Student: The target is Arabidopsis thaliana gamma-interferon-responsive lysosomal thiol protein (GILT): GKSGKVKLNLYYESLCPGCQEFIVDDLGKIFDYDLYTITDLKLFPFGNAELSDNLTVTCQHGEEECKLNALEACALRTWPDQKSQYSFIRCVESDTKGWESCVKNSGREKAINDCYNGDLSRKLILGYATKTKNLKPPHEYVPWVTLNGKPLDDSVQSTDDLVAQICNAYKGKTTLPKVCNSSASMSKSPERKWKLQVSYANKATNY

The starting nanobody, numbered sequentially along its chain, is: QVQLQESGGGLVQPGGSLRLSCAASGFTFSDYWMSWVRQAPGKGLEVVSDISEGGSSTYYADSVKGRFTISRDNAKNTLYLQMNSLKPEDTAVYYCAKGYEDYGSWEFDYRGPGTQVTVSS

In silico complex, binder last:
Amino acid sequence: GKSGKVKLNLYYESLCPGCQEFIVDDLGKIFDYDLYTITDLKLFPFGNAELSDNLTVTCQHGEEECKLNALEACALRTWPDQKSQYSFIRCVESDTKGWESCVKNSGREKAINDCYNGDLSRKLILGYATKTKNLKPPHEYVPWVTLNGKPLDDSVQSTDDLVAQICNAYKGKTTLPKVCNSSASMSKSPERKWKLQVSYANKATNY
Amino acid sequence: QVQLQESGGGLVQPGGSLRLSCAASGFTFSDYWMSWVRQAPGKGLEVVSDISEGGSSTYYADSVKGRFTISRDNAKNTLYLQMNSLKPEDTAVYYCAKGYEDYGSWEFDYRGPGTQVTVSS
């Protein structure tokens, strides 16, 4: 990337259980390990939604998913920094039925609600739709993670694997976080392998 | 190398006005959305306003609508924020931020060192 930071992009949808688990349990370790100093995290809420010819969005997990995707798009618009964006989205993804509490406690309730209830949220979602639909190669499921524009290698099956990939991909001059210097890149303790409940994309149709 | 330099901050009484400027270099200024963001003491960053590449689209935080105006001069590589009817809650460090490479998402590629705005009687 331009700053030397590793671009970590997550393409997701708010009610996919695998997306929820990844966001809540795995993605936060980027911040816990201070990897944000070498990582540009970007979140793309749209996932496997479909966009009709008249620009109507249909979400894979129903209308509530469309609403929560839009809410999270508004949060991404409200905060410019990745740490604040993630904190809000993690709150929602930890308990999607409790999303209103996340908004009220955010310190940005009016801004988020105005975006969410107005035309801006729709514009944002159409932008995320464009980014998701333009993926090369097309995503096969969500959560879909790219590192510097490339889908994760099939060998990346844990958060520790992802951390190692980020550390190895970094080409900047900033001092690496301590986790990047661990001689225990292969922990002796049993490592949690991802068993994410992914949601599969429908194959593209020619319309 | 991308550089952003804010100026125009200072001490002003409630109801007063300030105009912030941001000089940009090291990138094609007219290709990017630009933003003003601020950080009040003890608070996180807040997006105050955004402006599109050509200046045709603007967005404002509700707390500043009707009082602040964002503008840009692409010939001078300069971003502006006109701040009128200032209130004590506008007290913050104001940062100019280079816009986003990815369509539909927010990201700071770069921001300047900021300029302090203090509103008090």

Tutor: All structures here are computed, so every binding effect is a prediction rather than a measurement.

Student: Is predicted binding worse or better with Asp102Tyr?

Tutor: Neither; it stays equally poor. An aromatic ring replaces a CDR3 acid, but the binder has no reliable placement on GILT with either. The starting sequence remains the working design.

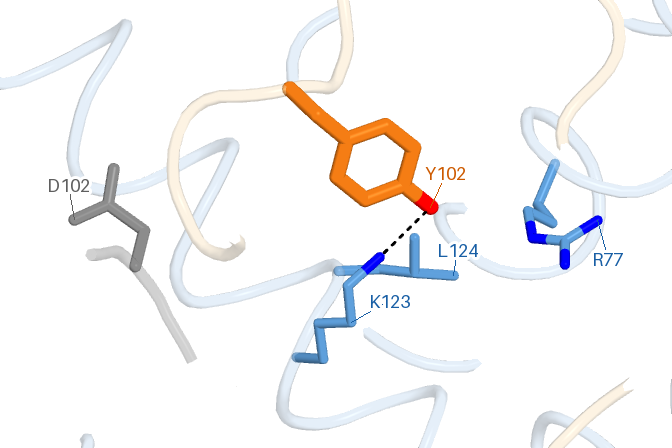
Asp102Tyr overlaid near target Arg77, Lys123 and Leu124, with the old side chain gray, the new one orange and target residues blue. Dashes in these pictures mark polar contacts in a single prediction; the discussion ignores those that don't recur across predictions.

Student: Would Lys65Arg/Asp102Tyr/Tyr103Leu bind any differently?

Tutor: No, the prediction is just as poor. Adding a framework arginine and a CDR3 leucine to that tyrosine still gives no credible interface, so none is kept.

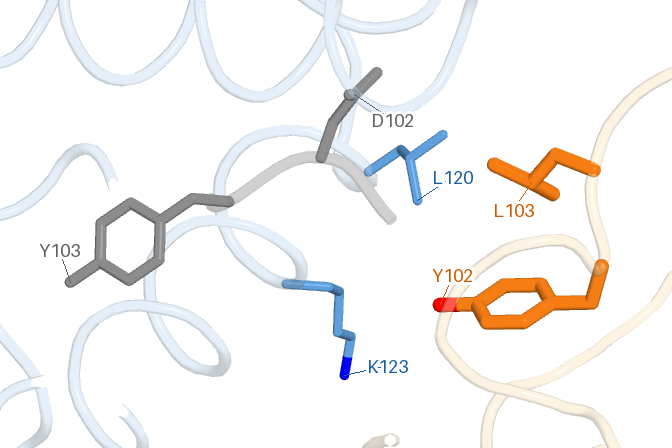
Tyr103Leu and Asp102Tyr overlaid near target Leu120 and Lys123.

Student: Tell me whether Asp31Ser/Tyr100Glu binds better or worse.

Tutor: Neither; modelled binding looks equally poor. CDR1 loses an acid and CDR3 gains one, but the placement stays uncertain and the working design stands.

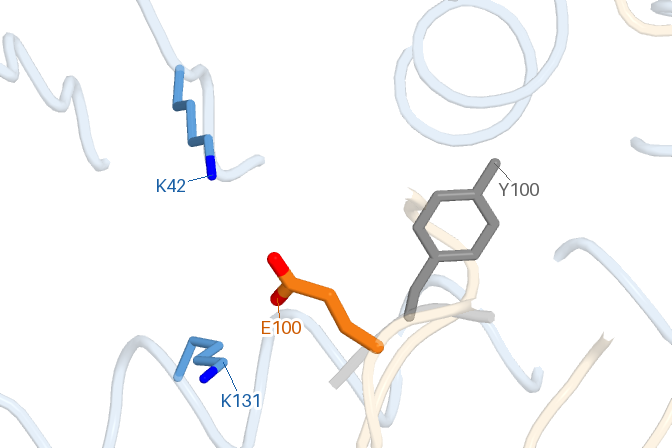
Tyr100Glu overlaid near target Lys42 and Lys131.

Student: Is the effect of Asp50Lys on affinity enhancing, neutral or detrimental?

Tutor: Neutral, as predicted. Reversing this CDR2 charge leaves the binder without dependable contacts, so Asp50 stays.

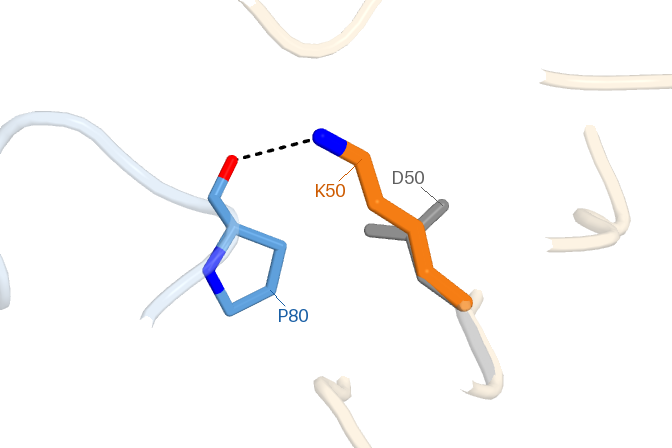
Asp50Lys overlaid near target Pro80.

Student: Is binding worse or better with Lys65Arg/Tyr103Leu?

Tutor: Far better in the prediction, and this becomes the working design. A defined interface appears. Framework Arg65 forms a salt bridge with target Asp114 and lies against target Lys110, while Leu103 in CDR3 makes a hydrophobic contact with target Leu124. Both pairings make chemical sense, though neither substitution can be credited alone. The earlier candidate with this pair also had Asp102Tyr, so that tyrosine seems to interfere in this background.

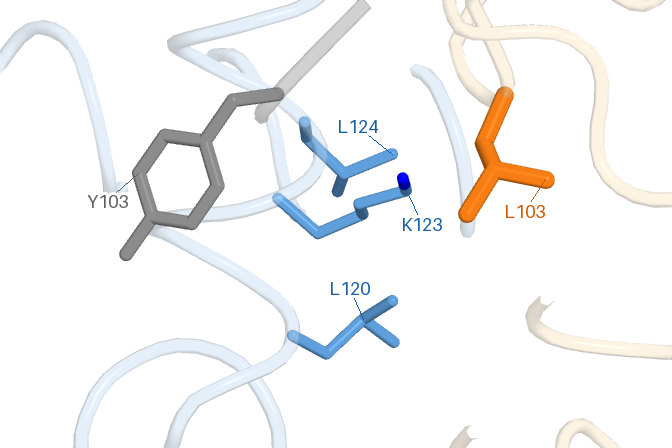
Tyr103Leu overlaid near target Leu120, Lys123 and Leu124.

Student: Would Ser105Pro bind any differently from the working design?

Tutor: Yes, it is expected to bind more weakly, and is set aside. Ser105 in CDR3 only grazes target Lys42, Tyr128 and Lys131. Proline rests against target Lys42, Phe44 and Lys131, with a backbone hydrogen bond to Lys42. Despite some gains elsewhere, binder Asp102 loses its salt bridge to target Lys131, and binder Tyr59 loses contact with target Cys115. The stiffer loop may cost more than its new packing returns.

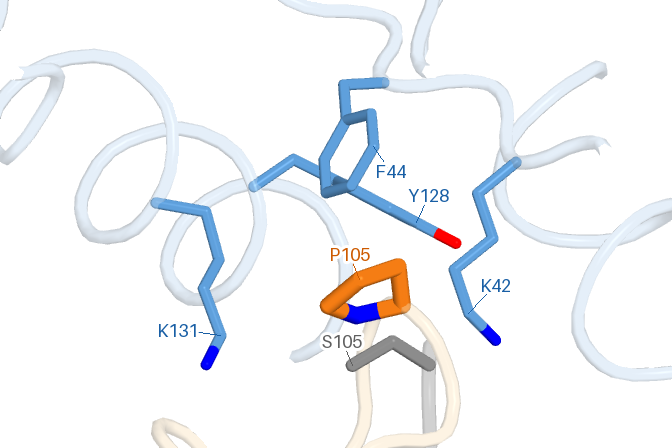
Ser105Pro with target Lys42, Phe44, Tyr128 and Lys131.

Student: Tell me whether Trp33Ser/Asp50Glu/Tyr59Trp binds better or worse.

Tutor: Far worse, by the prediction, so it is dropped. In the working design, CDR1's Trp33 covers target Asp119, Leu120 and Lys123. In CDR2, Asp50 forms a salt bridge with target Arg77, and Tyr59 nestles against target Asp114, Cys115 and Leu120, hydrogen bonding to Asp119 and the backbone there. The candidate has no reliable placement. Removing one ring, lengthening the acid and enlarging the other ring probably spoils a close fit, but the effects cannot be separated.

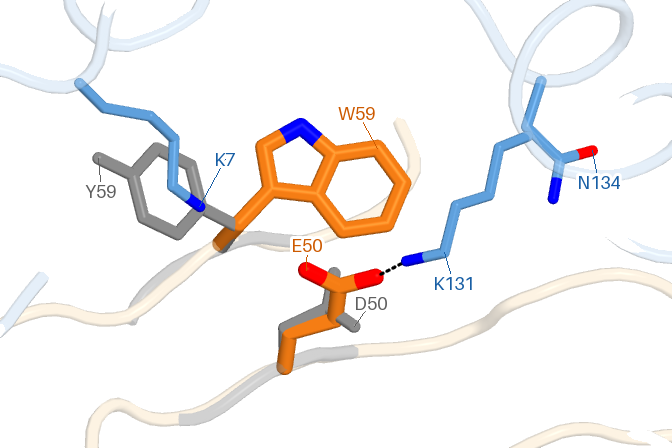
Tyr59Trp and Asp50Glu overlaid, with target Lys7, Lys131 and Asn134.

Student: How would you classify Glu101Ser/Asp102Tyr/Ser105Pro: enhancing, neutral or detrimental?

Tutor: Detrimental to predicted affinity, and it is not kept. In CDR3, position 101 loses its faint contact with target Gly127. Tyr102 gives up the salt bridge to target Lys131 and merely brushes target Thr130, while Pro105 hardly reaches that lysine. The binder shifts, and its Glu53 pairs with target Lys123, but this apparently fails to repay the loop's lost grip.

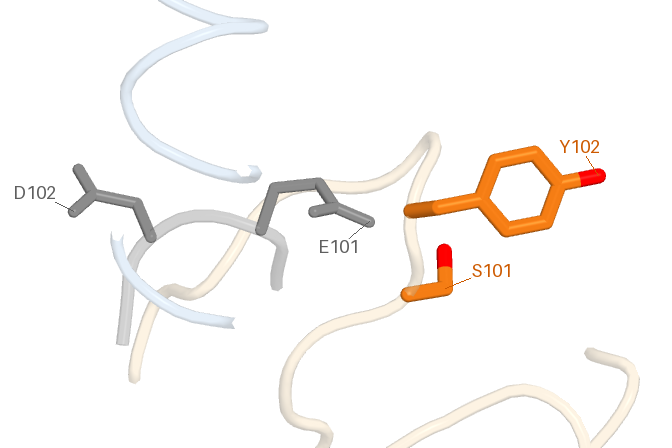
Asp102Tyr and Glu101Ser overlaid, with no target residue close enough to draw.

Student: Is binding worse or better with just Asp102Tyr/Ser105Pro?

Tutor: Neither; computed binding is about unchanged, and the working design stays. Tyr102 trades the salt bridge for packing against target Gly127, Tyr128 and Lys131, plus a hydrogen bond to the Gly127 backbone. Pro105 meets target Lys42, Phe44 and Tyr128. The binder shifts, with gains and losses that seem to cancel. The previous candidate differs only by Glu101Ser, which therefore looks harmful in that setting.

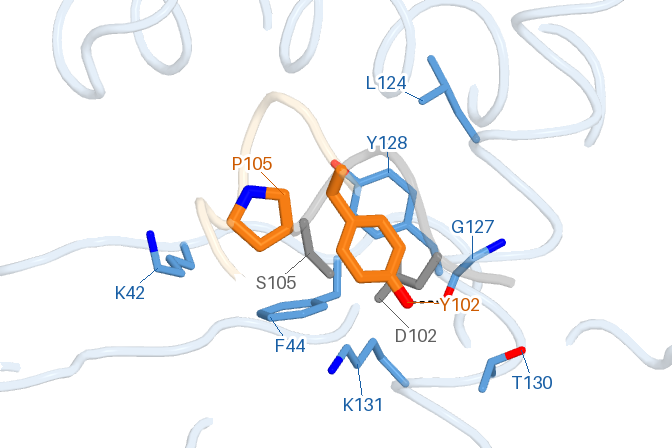
Asp102Tyr and Ser105Pro overlaid near target Lys42, Phe44, Gly127, Tyr128 and Lys131.

Student: Would Gly99Asp/Ser105Pro bind any differently?

Tutor: Yes, more strongly in the prediction, and both substitutions join the working design. Gly99 in CDR3 has no lasting contact, whereas Asp99 forms a salt bridge with target Lys123. Pro105 now sits against target Leu76, Arg77 and Tyr128, although binder Leu103 leaves target Leu124. Because Ser105Pro alone fares worse, the aspartate appears to make the difference, plausibly by giving that lysine an opposite charge. Whether it needs the proline is unknown.

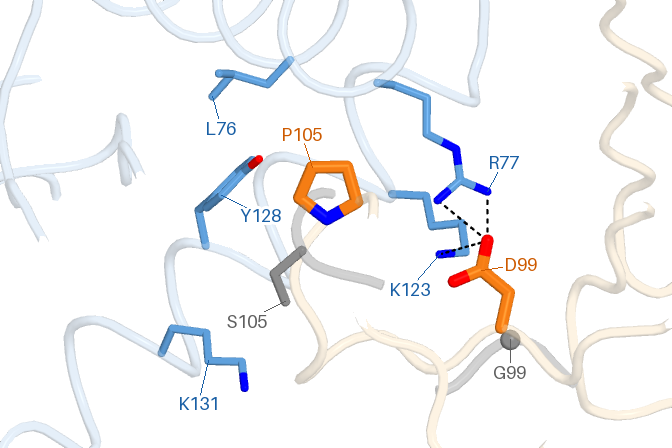
Ser105Pro and Gly99Asp with target Leu76, Arg77, Lys123, Tyr128 and Lys131.

Student: Tell me whether Trp33Val/Ser57Arg/Tyr100Gln/Glu107Trp binds better or worse than this working design.

Tutor: Predicted binding is far worse, and the candidate is discarded. No trustworthy interface remains. It gives up Trp33's broad packing, the hydrogen bond from Ser57 in CDR2 to target Asp119, and the salt bridges from Glu107 in CDR3 to target Lys42 and Lys131. Tyr100 only skims target Lys123, so the other three substitutions are likelier causes, though none is isolated.

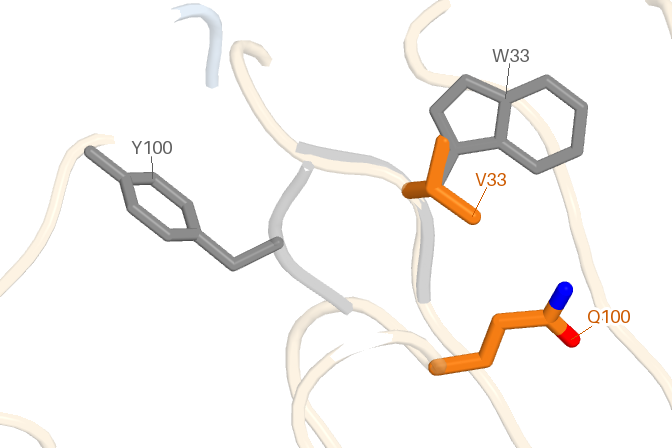
Tyr100Gln and Trp33Val overlaid, with no target residue close enough to draw.

Student: Classify Trp33His/Ser35Glu/Leu103Glu: enhancing, neutral or detrimental?

Tutor: Strongly detrimental to modelled affinity, so the working design stands. The binder again has no convincing position. Histidine offers less packing surface than Trp33. Ser35 in CDR1 hydrogen bonds to target Arg77, and glutamate may be too long there despite its complementary charge. Leu103, in slight contact with target Lys131, also becomes charged. Any of these could contribute.

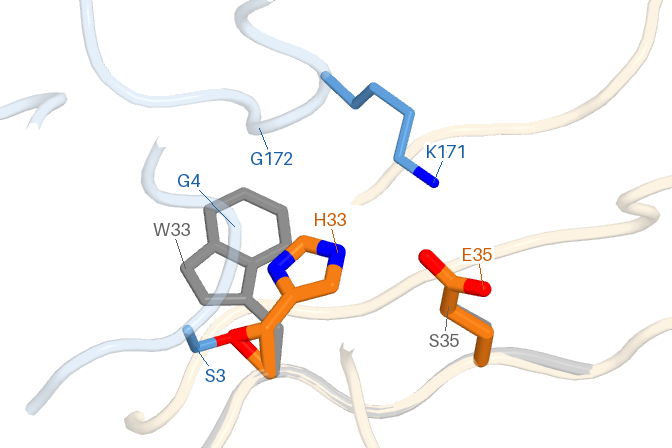
Trp33His and Ser35Glu overlaid, with target Ser3, Gly4, Lys171 and Gly172.

Student: Is binding worse or better with Asp31Ser/Tyr100Glu/Glu101Ser/Asp102Tyr?

Tutor: Better, according to the prediction, and all four are carried forward. Asp102 lies against target Thr130, whereas Tyr102 lies against target Arg77, and aromatic rings often suit arginine's flat charged group. Ser31, Glu100 and Ser101 make no persistent contact, and position 101 loses a backbone hydrogen bond to target Gly127. The tyrosine is the visible gain, but the others might act through loop shape or charge, so the contacts do not settle the cause.

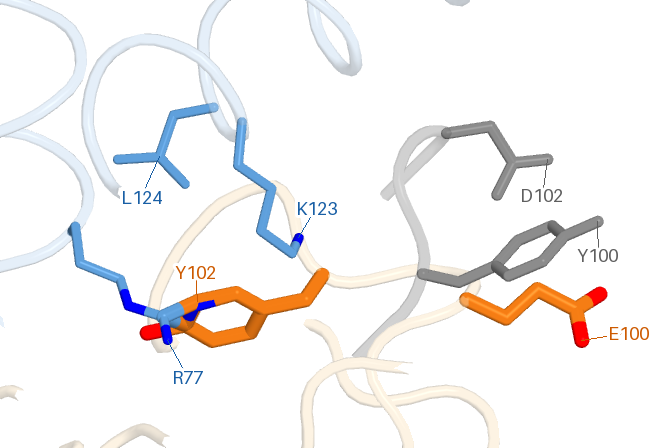
Asp102Tyr and Tyr100Glu overlaid near target Arg77, Lys123 and Leu124.

Student: Would Asp50Trp bind any differently?

Tutor: Yes, it is predicted to bind far more weakly, and is not kept. This single substitution removes the salt bridge to target Arg77, and the binder loses its defined placement. Lost charge, added bulk or both could be responsible. Asp50Lys probably looks neutral earlier only because the starting design has no settled interface to lose.

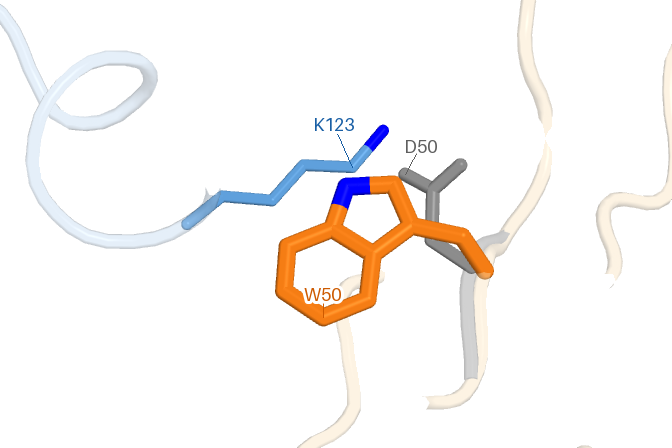
Asp50Trp overlaid near target Lys123.

Student: Which design is best overall?

Tutor: The one carrying Asp31Ser/Lys65Arg/Gly99Asp/Tyr100Glu/Glu101Ser/Asp102Tyr/Tyr103Leu/Ser105Pro. It has a confidently modelled interface and is predicted to bind far better than the start.

Its sequence is: QVQLQESGGGLVQPGGSLRLSCAASGFTFSSYWMSWVRQAPGKGLEVVSDISEGGSSTYYADSVRGRFTISRDNAKNTLYLQMNSLKPEDTAVYYCAKDESYLGPWEFDYRGPGTQVTVSS

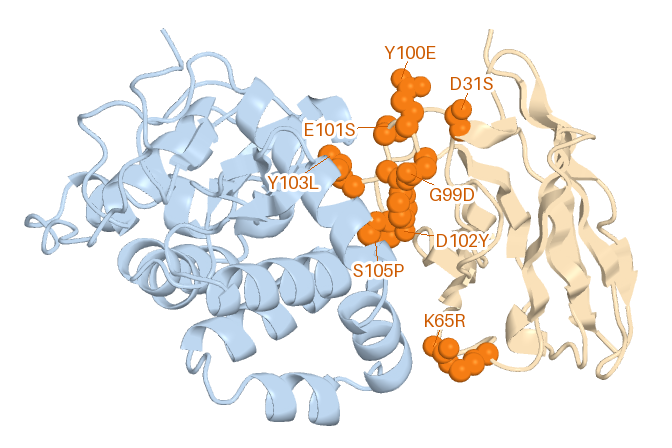
The whole final complex, with the target pale blue, the binder pale orange and side chains that differ from the start as orange spheres.

Student: What does this target want from a binder?

Tutor: The predictions favor matched charges around aromatic packing on a mostly helical surface. Binder acids at 50, 99 and 107 pair with target Arg77, Lys123 and Lys42, respectively. Binder Trp33 and Tyr59 cover the patch around target Asp119 and Leu120, while small serines at 35 and 57 hydrogen bond to target Arg77 and Asp119.

The framework takes part too, with Val47 against target Arg77, Asp62 against target Ala111, and Arg65 paired with target Asp114. In CDR3, Tyr102, Leu103 and Pro105 supply aromatic and nonpolar surface for target Leu76, Arg77 and Tyr128, though the tyrosine and proline are favored only in certain combinations.

The predictions argue against a bulky replacement for Asp50, and against combinations that shrink Trp33 while disturbing the binder's hydrogen bonds and salt bridges. They favor preserving that core and judging CDR3 substitutions together with their neighbors.